# Shaping an antibody Fv against an archaeal MoaD/ThiS family protein

The surface this antibody covers is built around β-strands, with exposed hydrophobic side chains alongside glutamates, several loops and a short stretch of helix. It belongs to a MoaD/ThiS family protein from Archaea. All structures and changes in binding described here come from computation, not measurement.

Target sequence: MHIEVLCFGPLAEALGWRNRQVILPDAARIIDLVSQLGIEVWNTAGLAFAINGEMATSDSILTEGMEVALLPPLSGG

Starting Fv: VH: QVQLQQSGPGLVKPSQTLSLTCAISGDSISRSASLWNWIRQSPSRGLEWLGRIFLVGIPYNDYALSVKSRITINPDTSKNQFSLQLNSVTPEDTAVYYCARERFGPSSGLDIWGQGTLVTVSS VL: DIQMTQSPSSLSASVGDRVTITCRASQTDDDYFAWYQQKPGKAPKLLIYAASKLQSGVPSRFSGSGSGTDFTLTISSLQPEDFATYYCQQLDFPFTFGQGTKVEIK

Predicted starting complex, target first:
Amino acid sequence: MHIEVLCFGPLAEALGWRNRQVILPDAARIIDLVSQLGIEVWNTAGLAFAINGEMATSDSILTEGMEVALLPPLSGG
Amino acid sequence: QVQLQQSGPGLVKPSQTLSLTCAISGDSISRSASLWNWIRQSPSRGLEWLGRIFLVGIPYNDYALSVKSRITINPDTSKNQFSLQLNSVTPEDTAVYYCARERFGPSSGLDIWGQGTLVTVSS
Amino acid sequence: DIQMTQSPSSLSASVGDRVTITCRASQTDDDYFAWYQQKPGKAPKLLIYAASKLQSGVPSRFSGSGSGTDFTLTISSLQPEDFATYYCQQLDFPFTFGQGTKVEIK
């Protein structure tokens, strides 16, 4: 399935992209996206998630064409 | 139907802070499918993206590397507005400044723009 | 680092002509490429998103094509109201615009 992924701030800087389409197996969850992108360290550091503009969790199920935002912890805030 | 109305001073002295506000009508700043952007345009640099804000419970920001150390974008949900602050300005920051709405996802693009504010940085 | 080259920088054409503007970008996802029209004293207006999809309210004489690094905006039959400057934009990373193409009517 195809997922649209949006990255912010230091995560986007580390990955080298802000927007990208990612292909995942059917019935994948956000944690599977995290694993495929190799960003597990960010998840343990408090990465937040949104699906289609609404807050989600790492165990949320993904479906074709969903828009996932990867939101790193805010510093100084 | 959706409109972005900009406000703020058009003249700023060097080393001061440039401050602009973008008021949203016909849409909400907390609309989950939208990101809110600032862009500027000058003869020497053309169109230049400065940053964006995504409000999902709390604000998440994304800034252009060229201005990251000097820029702040804040929401004001009670007024349905978002702001730009650019610190320590120089004459090179003279430009027309625009706010714009960005659609989230594969239809991504800046589909609604404010009217523009010419900001001159001069003594 | 990232180079986005828009060609030509200006052109003159007659009403009814087919106009082609090109943009060379860094490798990008087609979903994150856009074209804008800007008339003097006005904000840019979105024409094309996702490289080839027409924004609501934009005349069908405008079309976009391309993928990867090479993108094209075409005006199939130039009209007097199409006198403007056109910009491409890459929205994946970095967020960059082309330098613009000014279209002048003969």

Binder residues are marked VH or VL and numbered sequentially along each chain; unmarked residues belong to the target. At the start, VH L35, VH F54, VH Y60 and VH F104 cover a hydrophobic patch including L6, F8, A69 and L71. In the framework, VH D62 forms a salt bridge with R18, and VH K68 with E13. Each candidate is made from the incumbent, the best design so far, and compared with it.

## VH A33H and VH P106A

What happens when CDR-H1 gains a histidine and CDR-H3 loses a proline? The candidate scores above the starting design, and both mutations are kept.

VH P106 rests against E4, whereas the alanine hydrogen-bonds to E67 through its backbone. Removing proline frees a backbone NH, which may explain the bond. VH H33 grazes N52, where alanine has no lasting contact. Elsewhere, VH S32 bonds to the G53 backbone, VH R52 meets F8 and VH F104 reaches N52. Neither mutation can be credited alone.

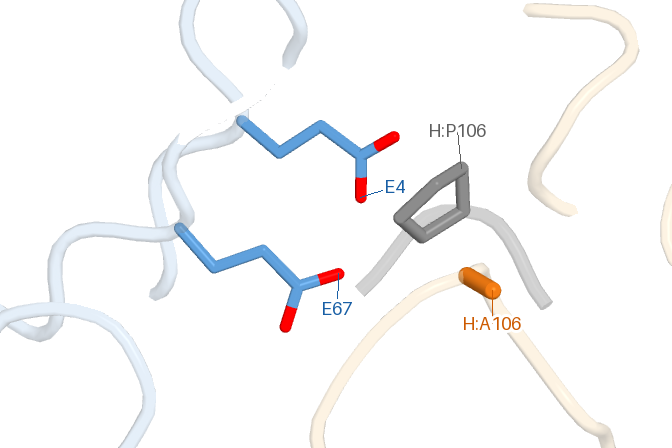
VH P106A near E4 and E67, with the old side chain gray, the new one orange and target residues blue. The close-ups each come from a single predicted structure, whose polar contacts are dashed; the discussion ignores those that don't recur across predictions.

## VH F54L and VL D92S

How do smaller side chains fare in CDR-H2 and CDR-L3? They score level with the incumbent, which stays.

VH F54 touches F8 and L71, but leucine reaches only F8. VL D92 merely brushes the W17–R20 stretch, while serine makes hydrogen bonds to the backbone of R18 and N19. Lost packing and new bonds may offset each other.

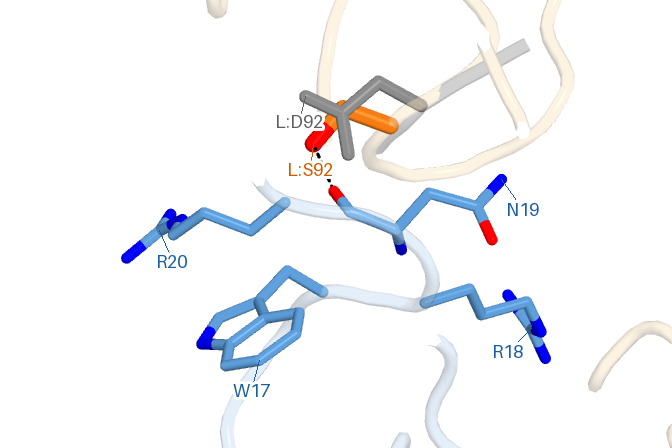
VL D92S beside W17, R18, N19 and R20.

## VL D31P and VL F93Y

What about proline in CDR-L1 and tyrosine in CDR-L3? The prediction hardly moves, and neither is kept.

Proline removes a negative charge near E4, and VL Y32 now leans on that glutamate. The new tyrosine extends phenylalanine's contacts with G16 and W17 to E13 and R18. These apparent gains leave the tie unexplained.

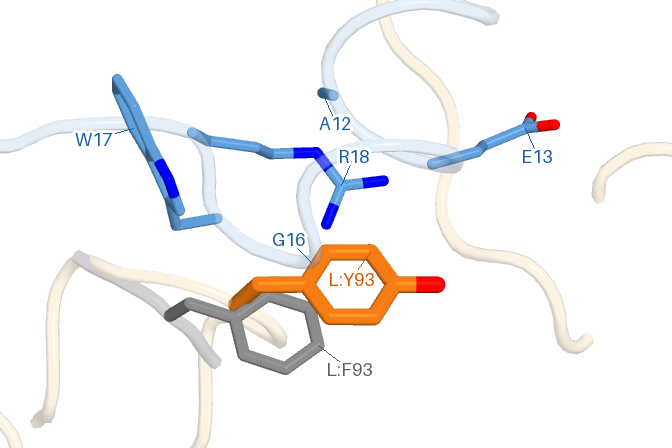
VL F93Y with A12, E13, G16, W17 and R18.

## VH Y60V and VH S107K

Does valine in CDR-H2, with lysine in CDR-H3, shift the prediction? The pair comes out about even, so the incumbent stands.

VH Y60 lies against L71 and L74; valine touches F8 and L71 instead. Lysine turns serine's faint contact with E4 into a salt bridge, and VH A106 settles against E4 and N19. The charges are complementary, but bring no net computed gain in this pairing.

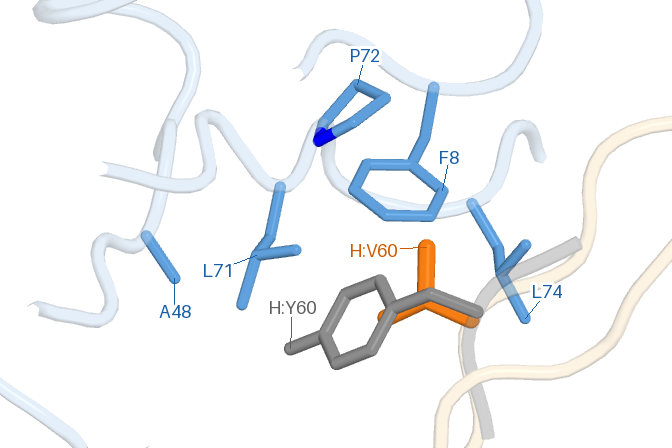
VH Y60V among F8, A48, L71, P72 and L74.

## VH P59F and VL F93T

What if CDR-H2 gains an aromatic ring while CDR-L3 gives one up? The candidate scores far below the incumbent and is dropped.

In the incumbent, VH P59 skims L74 and VL F93 rests on G16 and W17. The candidate cannot be placed reliably on the target. Losing either proline's rigidity or the CDR-L3 ring could be responsible.

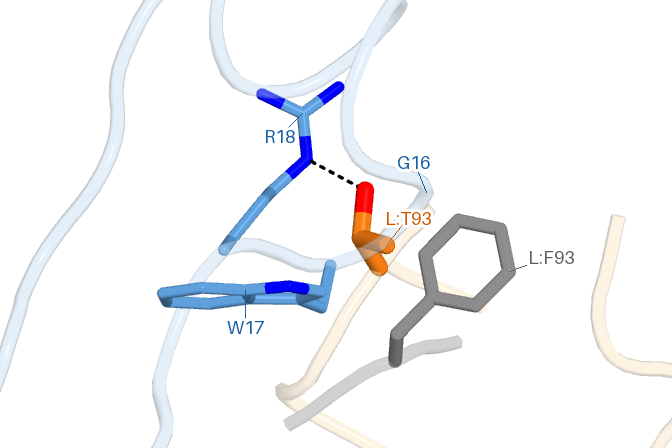
VL F93T near G16, W17 and R18.

## VH Y60L and VH S107R

How do leucine in CDR-H2 and arginine in CDR-H3 compare? They are computed to be strongly unfavorable and are discarded.

They replace the tyrosine on L71 and L74 and the serine near E4, with no trustworthy model of the new contacts. Since the similar valine and lysine pair ties, losing the ring or adding positive charge is not a sufficient explanation.

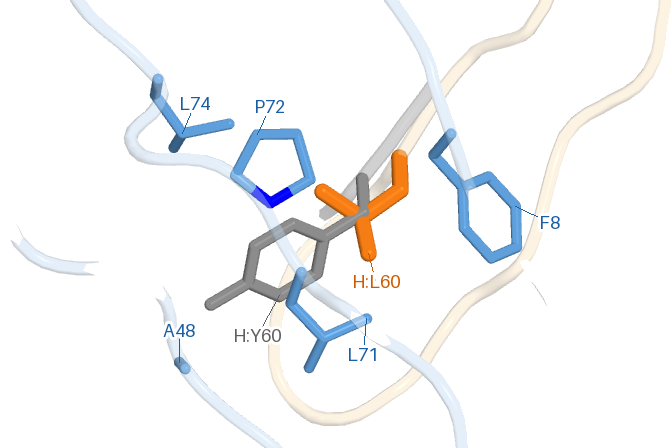
VH Y60L with F8, L71, P72 and L74.

## VH Y60R and VL D92A

What follows from arginine in CDR-H2 and alanine in CDR-L3? The candidate comes out behind in the prediction, and the incumbent remains.

Its binding geometry is uncertain. Arginine's charge may suit L71 and L74 less well than tyrosine's ring does. VL D92 has only glancing contacts with W17–R20, but its replacement could also contribute.

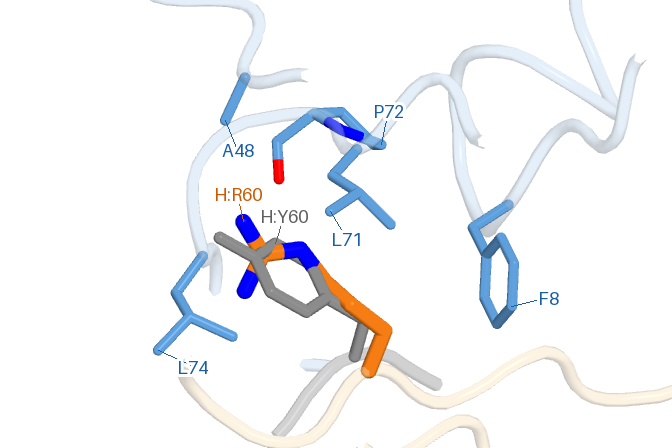
VH Y60R near F8, L71, P72 and L74.

## VH S32D and VH Y60D

What do aspartates do in CDR-H1 and CDR-H2? This pair scores far below the incumbent and is not kept.

No dependable complex emerges. Serine's hydrogen bond to the G53 backbone and tyrosine's packing on L71 and L74 are both at stake. Stripping water from a carboxylate beside leucines is a plausible cost.

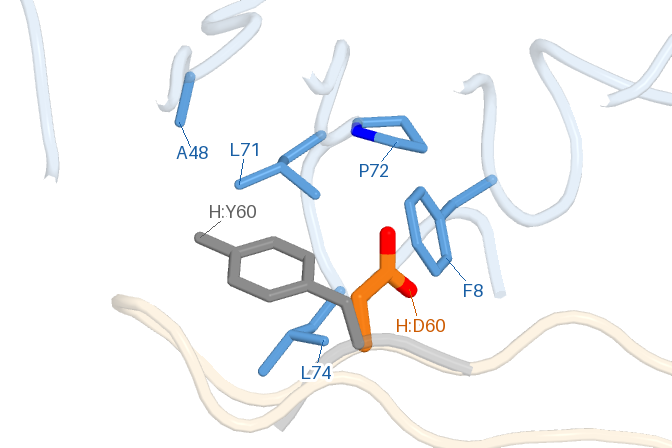
VH Y60D laid onto the incumbent's pose, with F8, L71, P72 and L74.

## VH Y60D and VL D31E

And if that CDR-H2 aspartate comes with glutamate in CDR-L1? The combination is computed to be highly unfavorable and is also dropped.

Its contacts cannot be assigned. Glutamate preserves the negative charge that sits near E4 in the incumbent. Two large losses share VH Y60D, suggesting that an acid fits poorly by L71 and L74, though it is never tested alone.

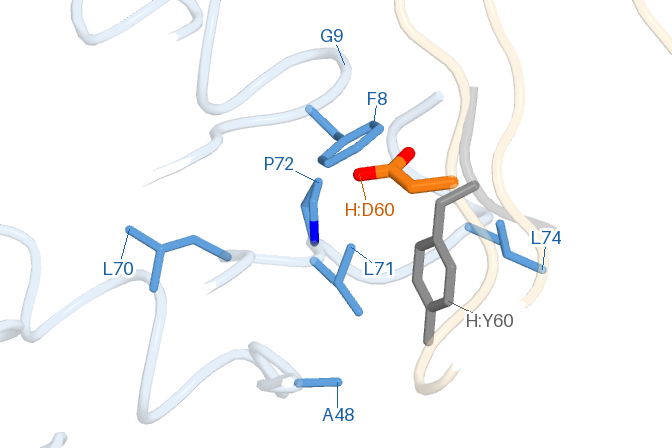
VH Y60D overlaid on the incumbent's pose, near F8, G9, L71 and L74.

## VH F104R and VH G105H

How do adjacent polar side chains fare in CDR-H3? They score about the same as the incumbent, which is retained.

VH F104 spans L6, N52, G53, E67 and A69. Arginine keeps only N52, adding a hydrogen bond to it. Histidine's backbone bonds to E67, which glycine only grazes. VH F54 gains A69 while VH S32 lets go of G53, so gains and losses may cancel.

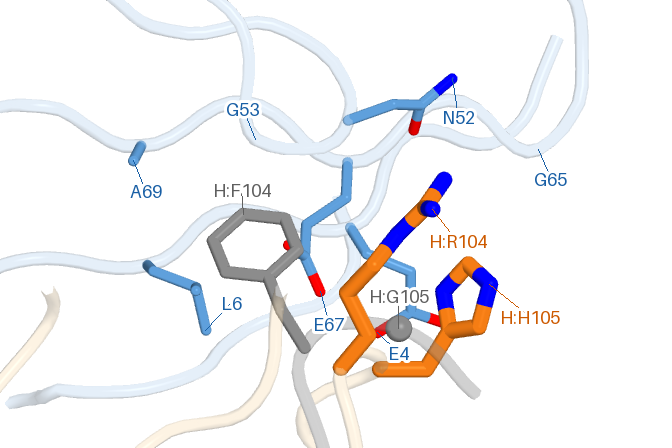
VH F104R and VH G105H with L6, N52, G53, E67 and A69.

## VH I58V and VH F104V

What comes of trimming two hydrophobic residues to valine? The prediction is essentially unchanged, and neither mutation carries forward.

In CDR-H2, VH V58 retains isoleucine's contact with L74. In CDR-H3, VH V104 holds L6 and E67 but gives up N52, G53 and A69. VH R52 leaves F8, and VH S32 loses its bond to G53. New hydrogen bonds from VH R52 and VH E102 to N19 may compensate.

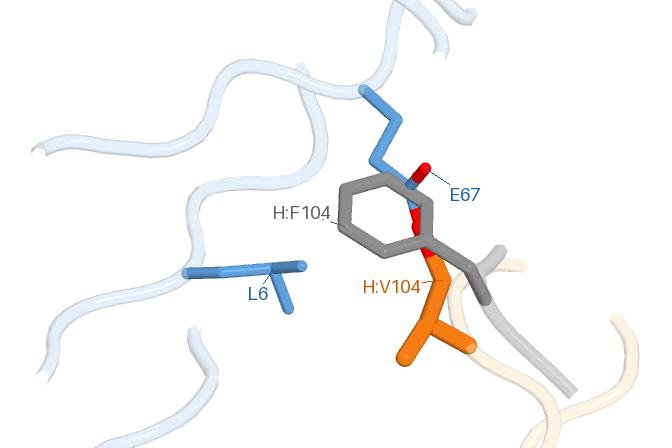
VH F104V by L6 and E67, with the old binder laid onto the new pose.

## VH G105E and VL D92Q

Do longer polar side chains in CDR-H3 and CDR-L3 matter? The candidate scores level, leaving the incumbent in place.

Both positions start with faint contacts. VH E105 lies against E67 and bonds to it through its own backbone, while VL Q92 pairs backbones with R18. Repulsion between the glutamates may offset these bonds.

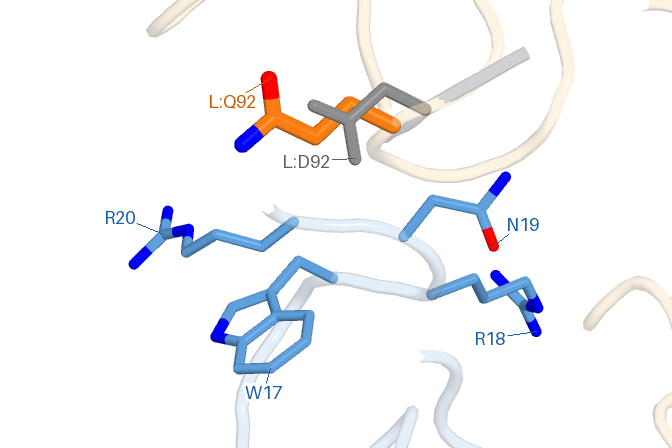
VL D92Q alongside W17, R18, N19 and R20.

## VH H33G and VH S107P

What if CDR-H1 receives a flexible residue and CDR-H3 a rigid one? The prediction is roughly a tie, and the incumbent stays.

Glycine, like histidine, only brushes the N52 loop, and proline loses serine's slight contact with E4. Hydrogen bonds from VH S32 to G53 and VL L91 to N19 disappear, suggesting that neither is essential.

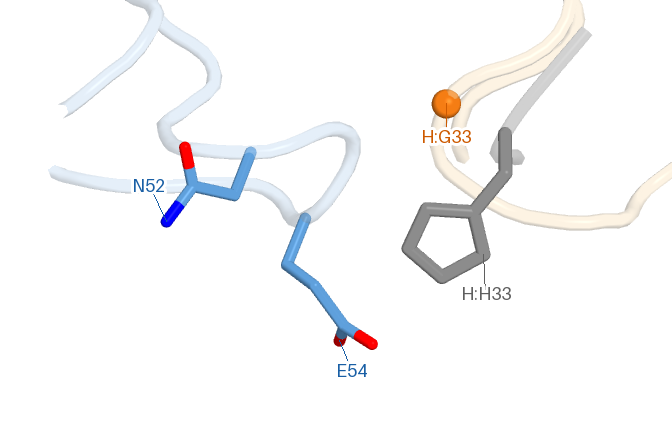
VH H33G near N52 and E54.

## VL D29H and VL F93H

How do histidines fare in CDR-L1 and CDR-L3? They score on a par with the incumbent and are not adopted.

VL H29 rests on R20, which aspartate hardly reaches. VL H93 trades phenylalanine's packing on G16 and W17 for a hydrogen bond to the G16 backbone. A polar ring appears acceptable at this loop.

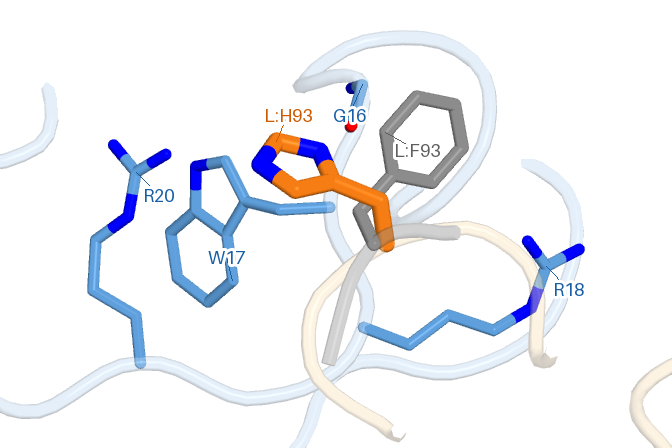
VL F93H with G16, W17, R18 and R20.

## VH E102R and VL F95Y

What does a charge reversal in CDR-H3 do, alongside an added hydroxyl in CDR-L3? The candidate comes out ahead in the prediction and becomes the incumbent.

VH E102 has no stable target contact, whereas the longer, positive arginine forms a salt bridge with E67. VL F95 touches R18, but tyrosine has no steady partner here. VH Y60 gains F8 and a bond to the P72 backbone, and VH V56 meets L71, while some packing is lost, including VH W49 on R18. The salt bridge is a likely contributor, but its effect is not isolated.

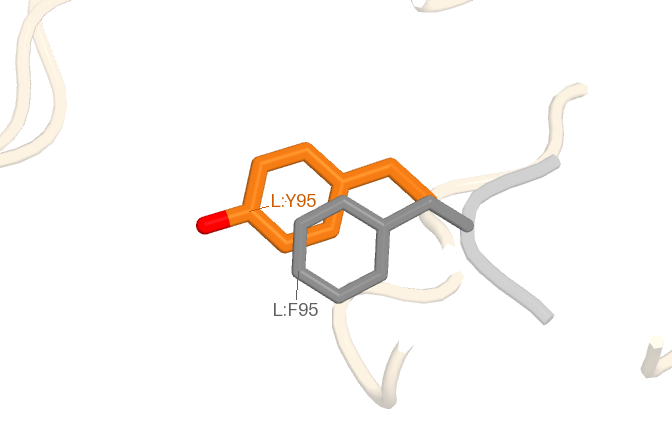
VL F95Y with the old binder laid onto the new pose and no target residue close enough to draw.

## VH G105A and VL P94G

What if CDR-H3 loses a glycine and CDR-L3 gains one? The candidate scores far above the incumbent, and both mutations are kept.

Alanine preserves the backbone bond to E67 that VH G105 makes by now, and adds packing on N52. VL G94 just reaches R18, where proline has no regular contact. VH H33 meets G53, VH W49 regains R18 and VH R52 bonds to the C7 backbone, although CDR-H2 loses some packing on F8, L71 and L74. Restraining one loop while loosening the other may seat the Fv better; their separate shares are unknown.

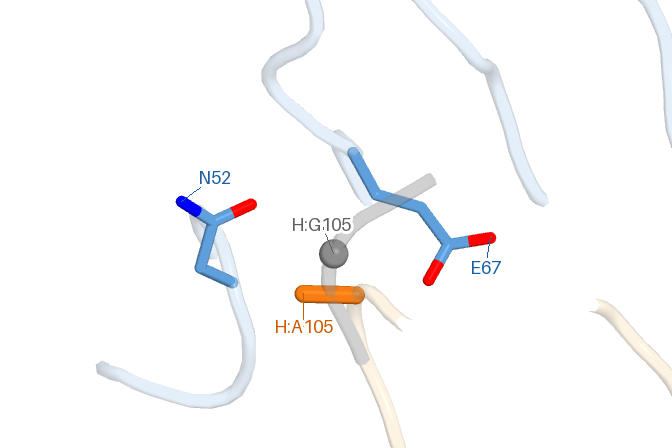
VH G105A beside N52 and E67.

## The resulting Fv

The best design carries VH A33H, VH E102R, VH G105A, VH P106A, VL P94G and VL F95Y. It scores far above the start, with a confidently modelled interface in which VL Y95 now touches R18 and hydrogen-bonds to N19.

Final Fv: VH: QVQLQQSGPGLVKPSQTLSLTCAISGDSISRSHSLWNWIRQSPSRGLEWLGRIFLVGIPYNDYALSVKSRITINPDTSKNQFSLQLNSVTPEDTAVYYCARRRFAASSGLDIWGQGTLVTVSS VL: DIQMTQSPSSLSASVGDRVTITCRASQTDDDYFAWYQQKPGKAPKLLIYAASKLQSGVPSRFSGSGSGTDFTLTISSLQPEDFATYYCQQLDFGYTFGQGTKVEIK

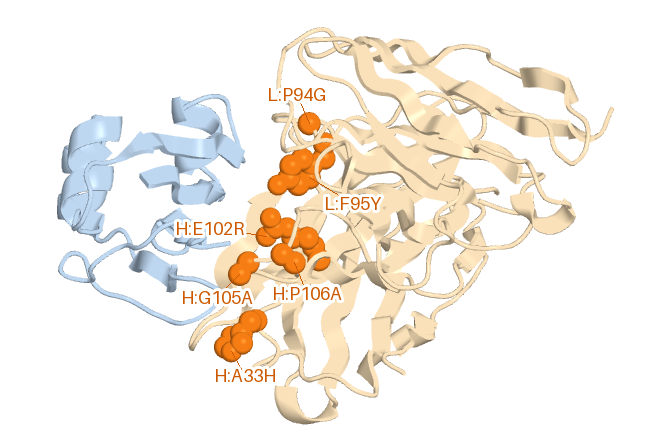
The final complex, with the target pale blue, the binder pale orange and mutated side chains as orange spheres.

## What this target wants from a binder

The predictions favor hydrophobic cover over L6, F8, A69 and L71, supplied by VH L35, VH F54, VH Y60 and VH F104. Some paired substitutions are tolerated, even arginine at VH 104, but none at these positions comes out ahead.

Around that patch, they favor complementary charges: VH R102 for E67, VH D62 for R18 and VH K68 for E13, the last two untested by mutation. The favored combinations also put small alanines at VH 105 and VH 106, with CDR-H3 backbone bonded to E67, and glycine and tyrosine at VL 94 and VL 95 near R18. A ring at VL 93 appears to suit G16 and W17.

The predictions argue against charge at VH 60, against VH Y60L with VH S107R, and against VH P59F with VL F93T. Because every mutation is tested with a partner, these preferences are firmer for pairs than for single positions.